Designing a minibinder against a bacterial YdcH family protein

The binder covers a largely helical surface of its target, a bacterial YdcH family protein. One part of that surface, which includes the start of the chain, offers aromatic and aliphatic side chains. The other is rich in lysines, with acidic residues nearby. The binder has 73 residues and meets this surface with its second, third and fourth helices.

Target sequence: MFPEYRDLISDLRESHPRFQSLFEKHNQLDLEIVQLEGPNGTGYSDKVVRLKKEKLHIKDEMQRILQAESLK

Starting binder sequence: SEEFERYISLILGSSDALRADDLADKLIRAIKNSPLVDRYLREIERRLAGVLREYPSVFLDFFLFAYELAQSQ

Folding the sequences together gives this model.
């Protein structure tokens, strides 16, 4: 399952501007969330929740692109 | 490990995408430096198959993780 999409992700990162943009935004959000959560990230829970929701929407869009391209 | 089993149980009990996704991210952080990481990924694929079908973001979390591991090899 996981190996089947590996080449497709590599191709999309290089040739699909929307996917590449989403991939970069995902990584930015992931780093920000990790910094804000830390071991005890309880003090930032409203902002962290907003960022996690944004990251989730980005991943859903990336998966839609991945699935659409894999049908071909 | 006991931590891996705890996250598997929590993910299986999740009732919404945000919770499931957050737990998946935390599981990845717990296992990413383990010498058993490839075994854990096989177990995830087997044991979480239903979750991976139900929550596209969770599937992508583990898929991107496997992709990054392969790049570092």
């Amino acid at each position: 399952m996981f190996p089947e999409y590996r080449d497709l992700i590599s191709d999309l990162r290089e040739s699909h501007p929307r996917f590449q943009s989403l991939f970069e935004k995902h990584n930015q959000l992931d780093l920000e969330i990790v910094q804000l959560e830390g071991p005890n990230g309880t003090g930032y829970s409203d902002k962290v929740v907003r960022l996690k929701k944004e990251k989730l929407h980005i991943k859903d869009e990336m998966q839609r692109i991945l699935q659409a391209e894999s049908l071909k | 490990s006991e931590e891996f089993e705890r996250y598997i149980s929590l993910i299986l009990g999740s009732s919404d995408a945000l919770r499931a996704d957050d737990l998946a991210d935390k599981l990845i952080r717990a296992i990413k430096n383990s010498p058993l990481v490839d075994r854990y990924l096989r177990e995830i694929e087997r044991r979480l198959a239903g979750v991976l079908r139900e929550y596209p973001s969770v599937f992508l979390d583990f898929f991107l993780f496997a992709y990054e591991l392969a790049q570092s090899q």

Each design makes one mutation in the template, the best binder so far, and is compared with it. All structures and outcomes come from computed predictions, not from measurements.

Binder E45, in helix 3, lies against target M1 and F2 and hydrogen-bonds to the M1 backbone. Does E45→W raise, lower or preserve predicted binding? It preserves it, and the template stays. Tryptophan keeps the contact with F2 but gives up M1, which suggests that the hydrogen bond is dispensable.

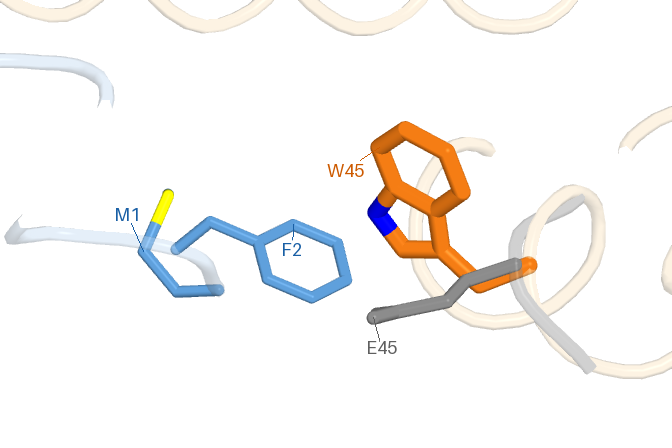
E45→W beside target M1 and F2, with the old side chain in gray, the new one in orange and target residues in blue. These views use one predicted model apiece and draw its polar contacts as dashes; the description keeps to bonds found in a majority of the models.

Binder L18, in helix 2, rests on target K52, K53 and L56. True or false: L18→E is predicted to bind less tightly than the template? False; the two are roughly equal, and leucine stays. Glutamate only grazes K53 and L56, but attraction to the nearby lysines may offset the lost packing.

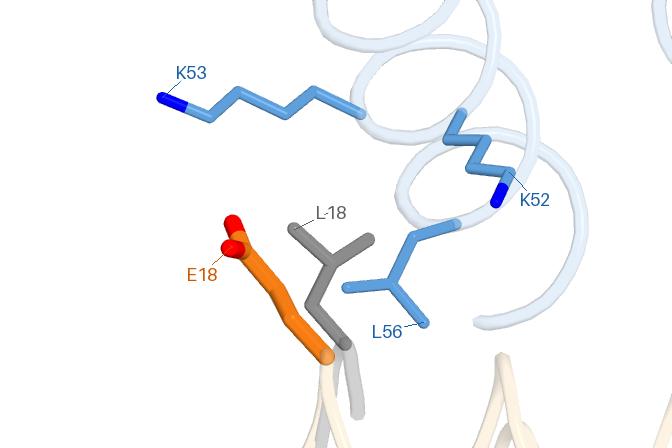
L18→E with target K52, K53 and L56.

Binder D21, in helix 2, touches target L56 and forms a salt bridge with target K59. Is D21→I expected to harm binding? Yes, it is likely harmful and is dropped. The modelled complex is too uncertain for its contacts to explain why.

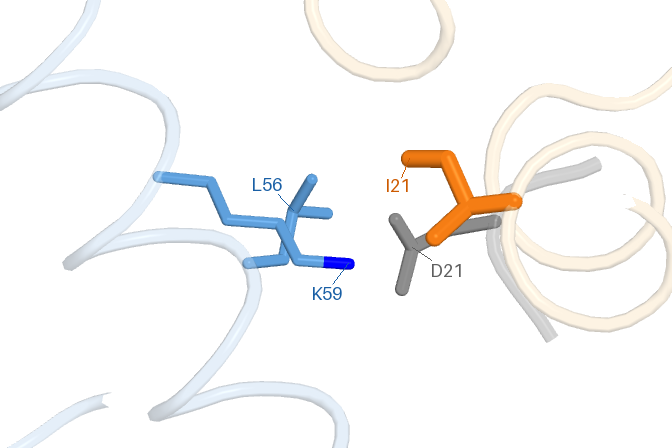
D21→I with target L56 and K59.

Say we put A17→M into helix 2, where alanine just brushes target L56. Gain, loss or no real change in predicted binding? No real change, so alanine stays. Methionine also only brushes L56, and its extra length seems to find little use.

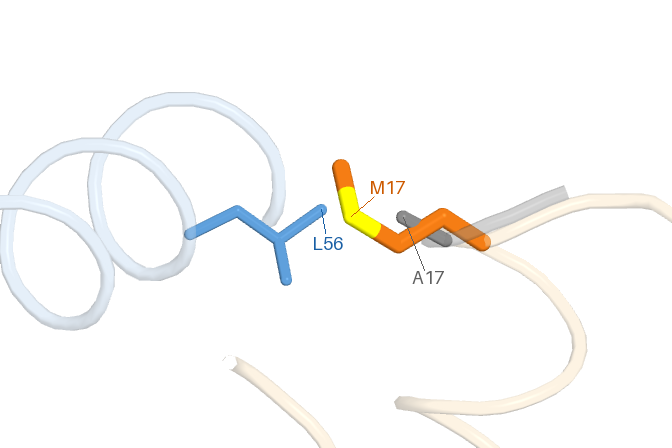
A17→M beside target L56.

Binder L52, in helix 3, makes a glancing contact with target F2. Does L52→F raise, lower or preserve modelled binding? It preserves it, leaving the template unchanged. The new ring settles against F2, but other binder residues already contact that side chain, so more cover may add little.

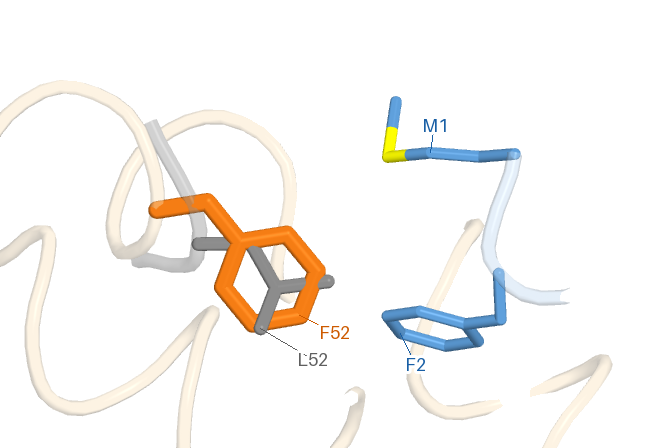
L52→F with target M1 and F2.

D21→S replaces the binder aspartate that touches target L56 and pairs with target K59. True or false: this design is predicted to bind less tightly than the template? False; it is predicted to bind more tightly and becomes the new template. Serine hydrogen-bonds to K59 in place of the salt bridge and no longer rests on L56. Since isoleucine fares worse here, the position seems to suit a small, neutral side chain that can still accept a hydrogen bond from the lysine.

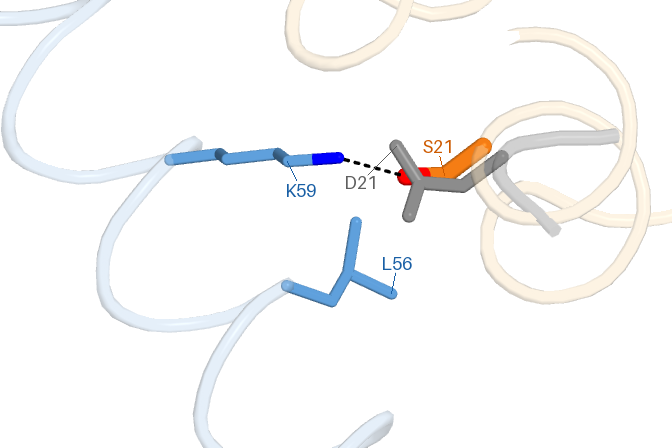
D21→S with target L56 and K59.

Binder K26, in helix 2, forms a salt bridge with target E37 but also sits near the positive charge of target K52. Is K26→G likely to harm binding? Yes, the prediction is worse, and lysine stays. Glycine makes no lasting target contact, and the salt bridge from binder D25 to target K59 also disappears. The lost charge pairs probably matter, as may glycine's tendency to destabilize a helix.

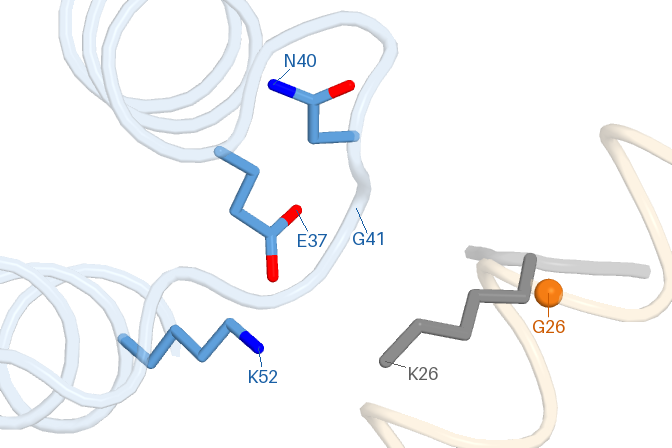
K26→G with target E37, N40, G41 and K52.

Suppose we make L64→F in helix 4, where leucine nestles among target I9, F23 and M62. Is the computed result a gain, a loss or no real change in binding? A loss, so leucine stays. Phenylalanine keeps those partners and adds target H26, while binder D25 loses its salt bridge to target K59. The larger ring may shift how the binder sits.

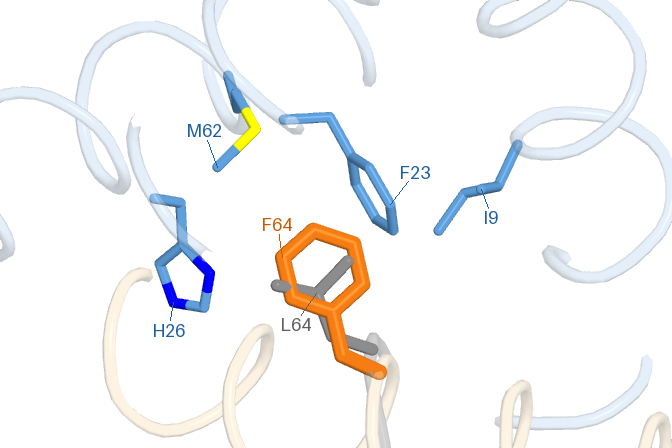
L64→F among target I9, F23, H26 and M62.

Binder D61, in helix 4, lies against target K59 and forms a salt bridge with it. Does D61→S raise, lower or preserve predicted binding? It raises it greatly, and S61 joins S21 in the template. The new serine hydrogen-bonds to K59, and binder F63 gains contact with target I9 and L66. Burying a carboxylate means stripping away tightly held water, so a neutral hydroxyl may partner this lysine at less cost.

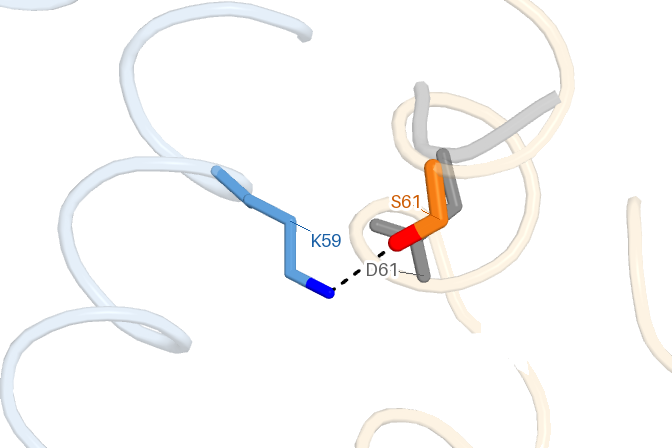
D61→S beside target K59.

In this template, binder L64 touches target F23, H26 and M62. True or false: L64→W is expected to bind less tightly? True, and by a large margin, so it is dropped. Tryptophan keeps F23 but leaves H26 and M62 for target I9, R13 and F19. Binder Y67 also loses its hydrogen bond to R13 and its contact with F23. The indole seems too big for leucine's place and appears to disturb its neighbor.

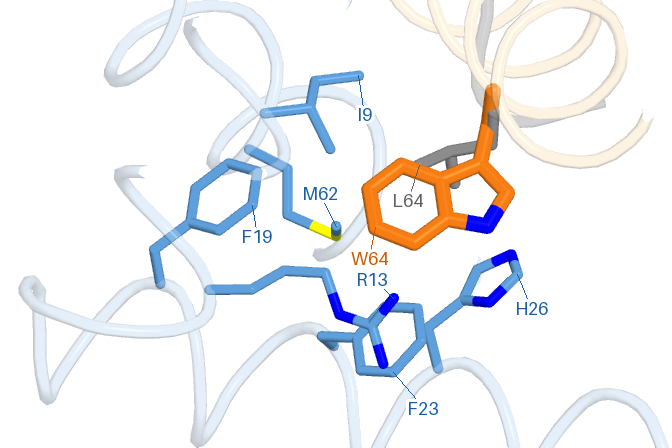
L64→W among target I9, R13, F19, F23, H26 and M62.

Binder F63, in helix 4, contacts target F2, Y5, I9 and L66. Is F63→K predicted to harm binding? No, it is likely beneficial, and K63 enters the template. Lysine retains Y5 and L66 and hydrogen-bonds to target Q63, which loses its contacts with binder P56 and F59. A flexible chain may fit this spot more easily than a rigid ring.

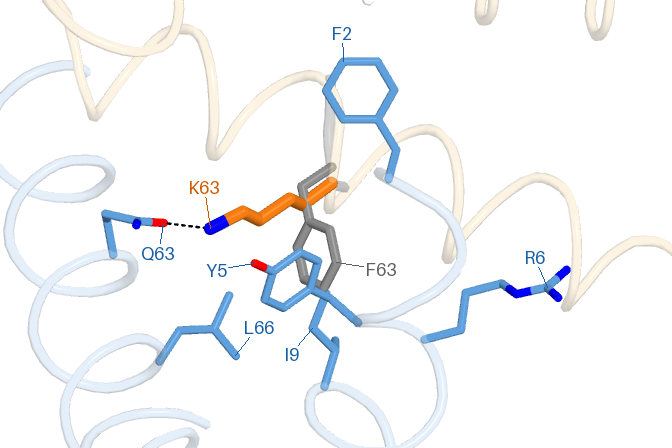
F63→K with target F2, Y5, R6, I9, Q63 and L66.

Binder L64 now sits among target I9, F23, H26 and M62. If we introduce L64→N, does modelled binding show a gain, a loss or no real change? A loss, and leucine again stays. Asparagine touches only F23. It is close to leucine in size, but its polar amide is probably a poor match for this mostly nonpolar patch.

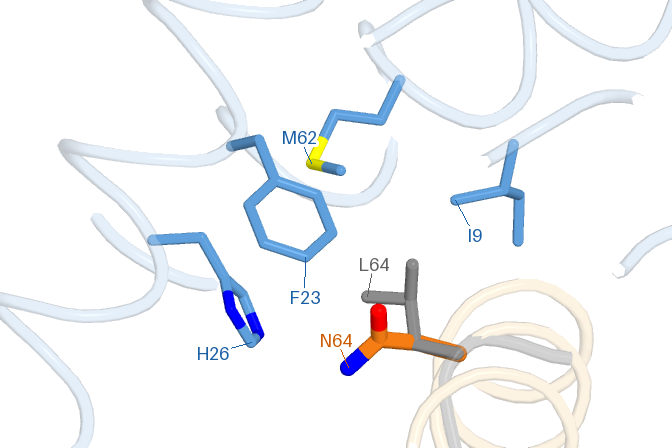
L64→N among target I9, F23, H26 and M62.

Binder L41, in helix 3, leans on target F2. Does L41→M raise, lower or preserve computed binding? It preserves it, and the template is unchanged. Methionine makes the same contact, so either nonpolar chain seems adequate.

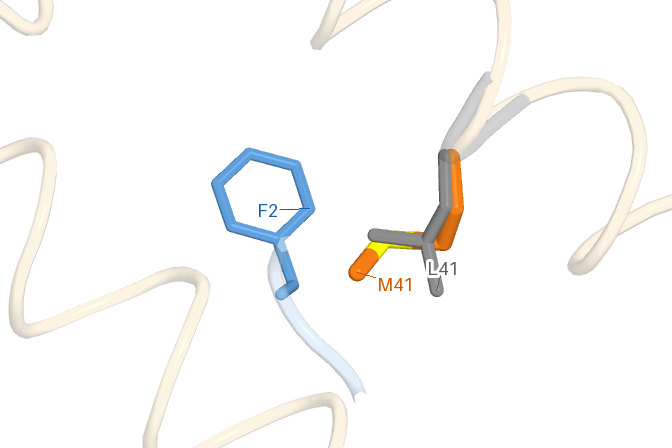
L41→M beside target F2.

Binder R29, in helix 2, forms a salt bridge with target D30, touches target V34 and lies near the like charge of target K55. True or false: R29→M weakens predicted binding? False; it is roughly equal, and arginine stays. Methionine has no persistent target contact. Losing an attraction and a repulsion together may leave the balance about even.

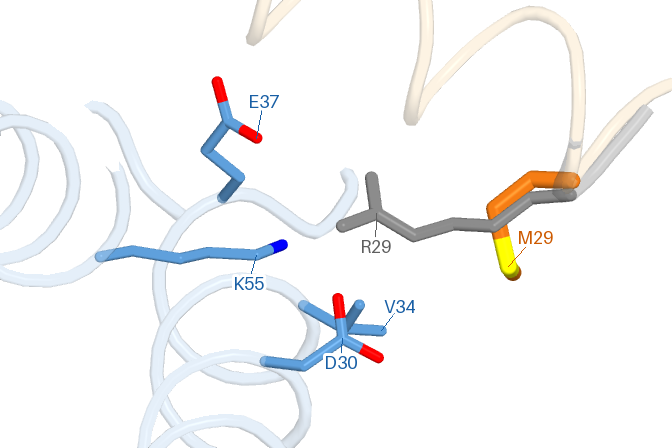
R29→M with target D30, V34, E37 and K55.

Binder K63 lies along target Y5 and L66 and hydrogen-bonds to target Q63. Is K63→M expected to harm binding? No, it is likely neutral, and lysine stays. Methionine keeps Y5 and L66 without the hydrogen bond, suggesting that neither that bond nor the positive charge is essential.

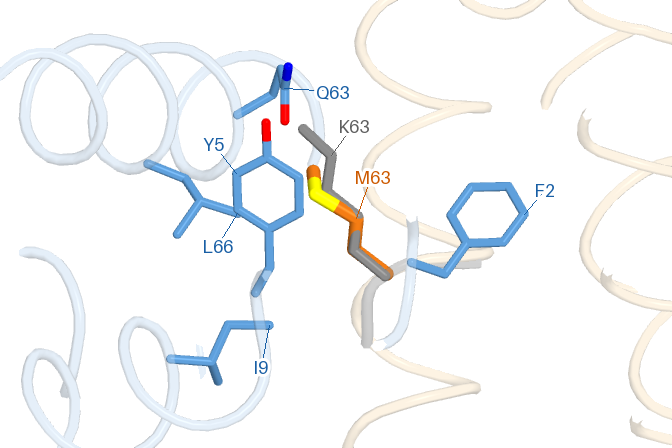
K63→M with target F2, Y5, I9, Q63 and L66.

Say we make D25→E in helix 2, where aspartate forms salt bridges with target K55 and K59 close to the like charge of target D30. Gain, loss or no real change in predicted binding? A loss, so aspartate stays. Glutamate keeps the same partners, but binder R29 loses its salt bridge to D30, and binder L64 loses touch with target I9. The extra methylene may unsettle a closely spaced network of charges.

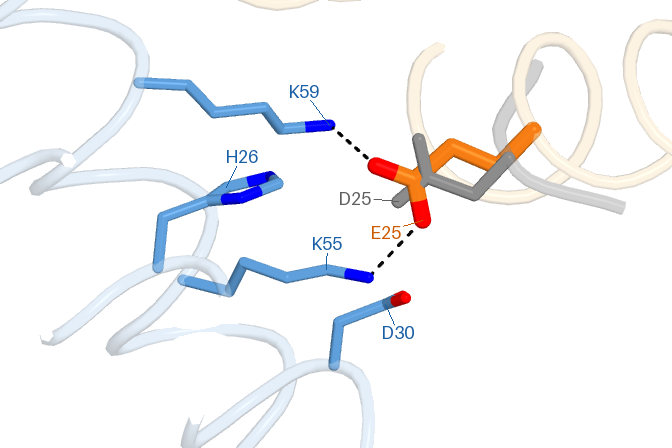
D25→E with target H26, D30, K55 and K59.

K63→L replaces the binder lysine that meets target Y5, Q63 and L66. Does it raise, lower or preserve modelled binding? It preserves it and is not carried forward. Leucine contacts target F2, Y5 and I9, while binder I44 and L52 lose F2 and binder L64 loses I9. The packing seems to be redistributed with no net benefit.

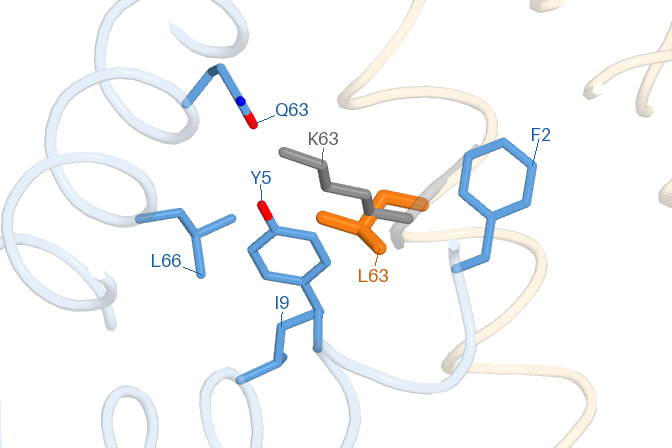
K63→L with target F2, Y5, I9, Q63 and L66.

Binder A66, in helix 4, touches target F2. True or false: A66→Y is predicted to bind less tightly than the template? False; the two are about level, and alanine stays. Tyrosine keeps F2 and reaches target P3, so there appears to be room for a ring but little reward for it.

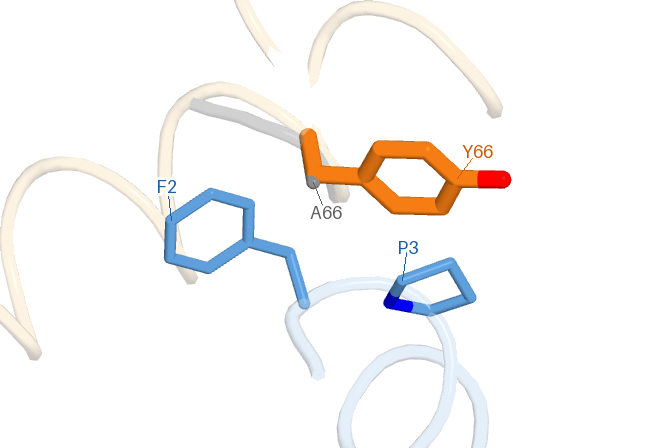
A66→Y with target F2 and P3.

K63→E reverses the charge of the binder side chain that rests on target Y5 and L66 and hydrogen-bonds to target Q63. Is it expected to harm binding? No, it is likely neutral, and the template stands. Glutamate keeps only Y5, while binder P56 regains contact with Q63. With lysine, methionine, leucine and glutamate all faring alike, the earlier gain here probably comes from removing phenylalanine.

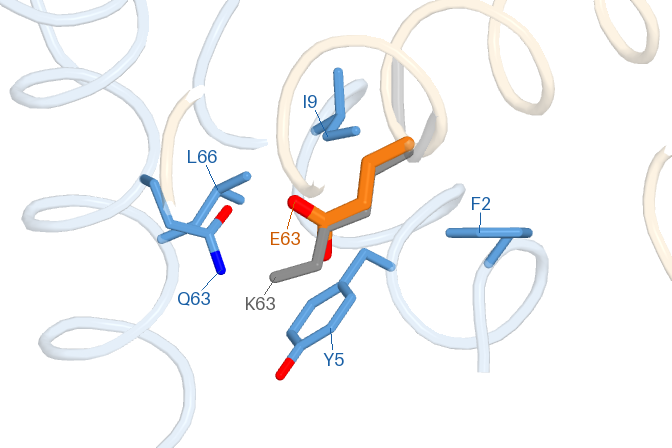
K63→E with target F2, Y5, I9, Q63 and L66.

The best design overall is D21→S/D61→S/F63→K. Its predicted binding is far better than that of the starting binder, and its interface is modelled with confidence.

Final binder sequence: SEEFERYISLILGSSDALRASDLADKLIRAIKNSPLVDRYLREIERRLAGVLREYPSVFLSFKLFAYELAQSQ

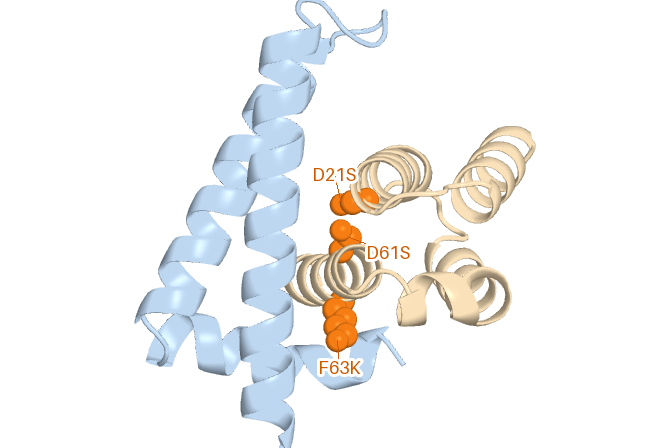
The whole final complex, with the target in pale blue, the binder in pale orange and the side chains that differ from the start as orange spheres.

On the charged part of this target, the predictions favor small, neutral hydrogen-bonding partners for target K59: serine at binder position 21 and, with the larger effect, at 61. They also favor keeping binder D25, which pairs with target K55 and K59, and binder K26, which pairs with target E37. Isoleucine at 21, glutamate at 25 and glycine at 26 are all disfavored.

On the nonpolar part, the predictions favor leucine at binder position 64, against target I9, F23, H26 and M62. Polar asparagine and aromatic rings, above all tryptophan, are the side chains to avoid there. Binder position 63 accepts varied nonaromatic chains, charged or not, and does less well with phenylalanine. Binder Y67 lies across target R6, I9, S10, R13 and F23, and binder F59 and F62 help cover target F2, though no mutation tests these three. The substitutions tried at binder positions 17, 18, 29, 41, 45, 52 and 66 change little, so the predictions give no reason to add bulk there.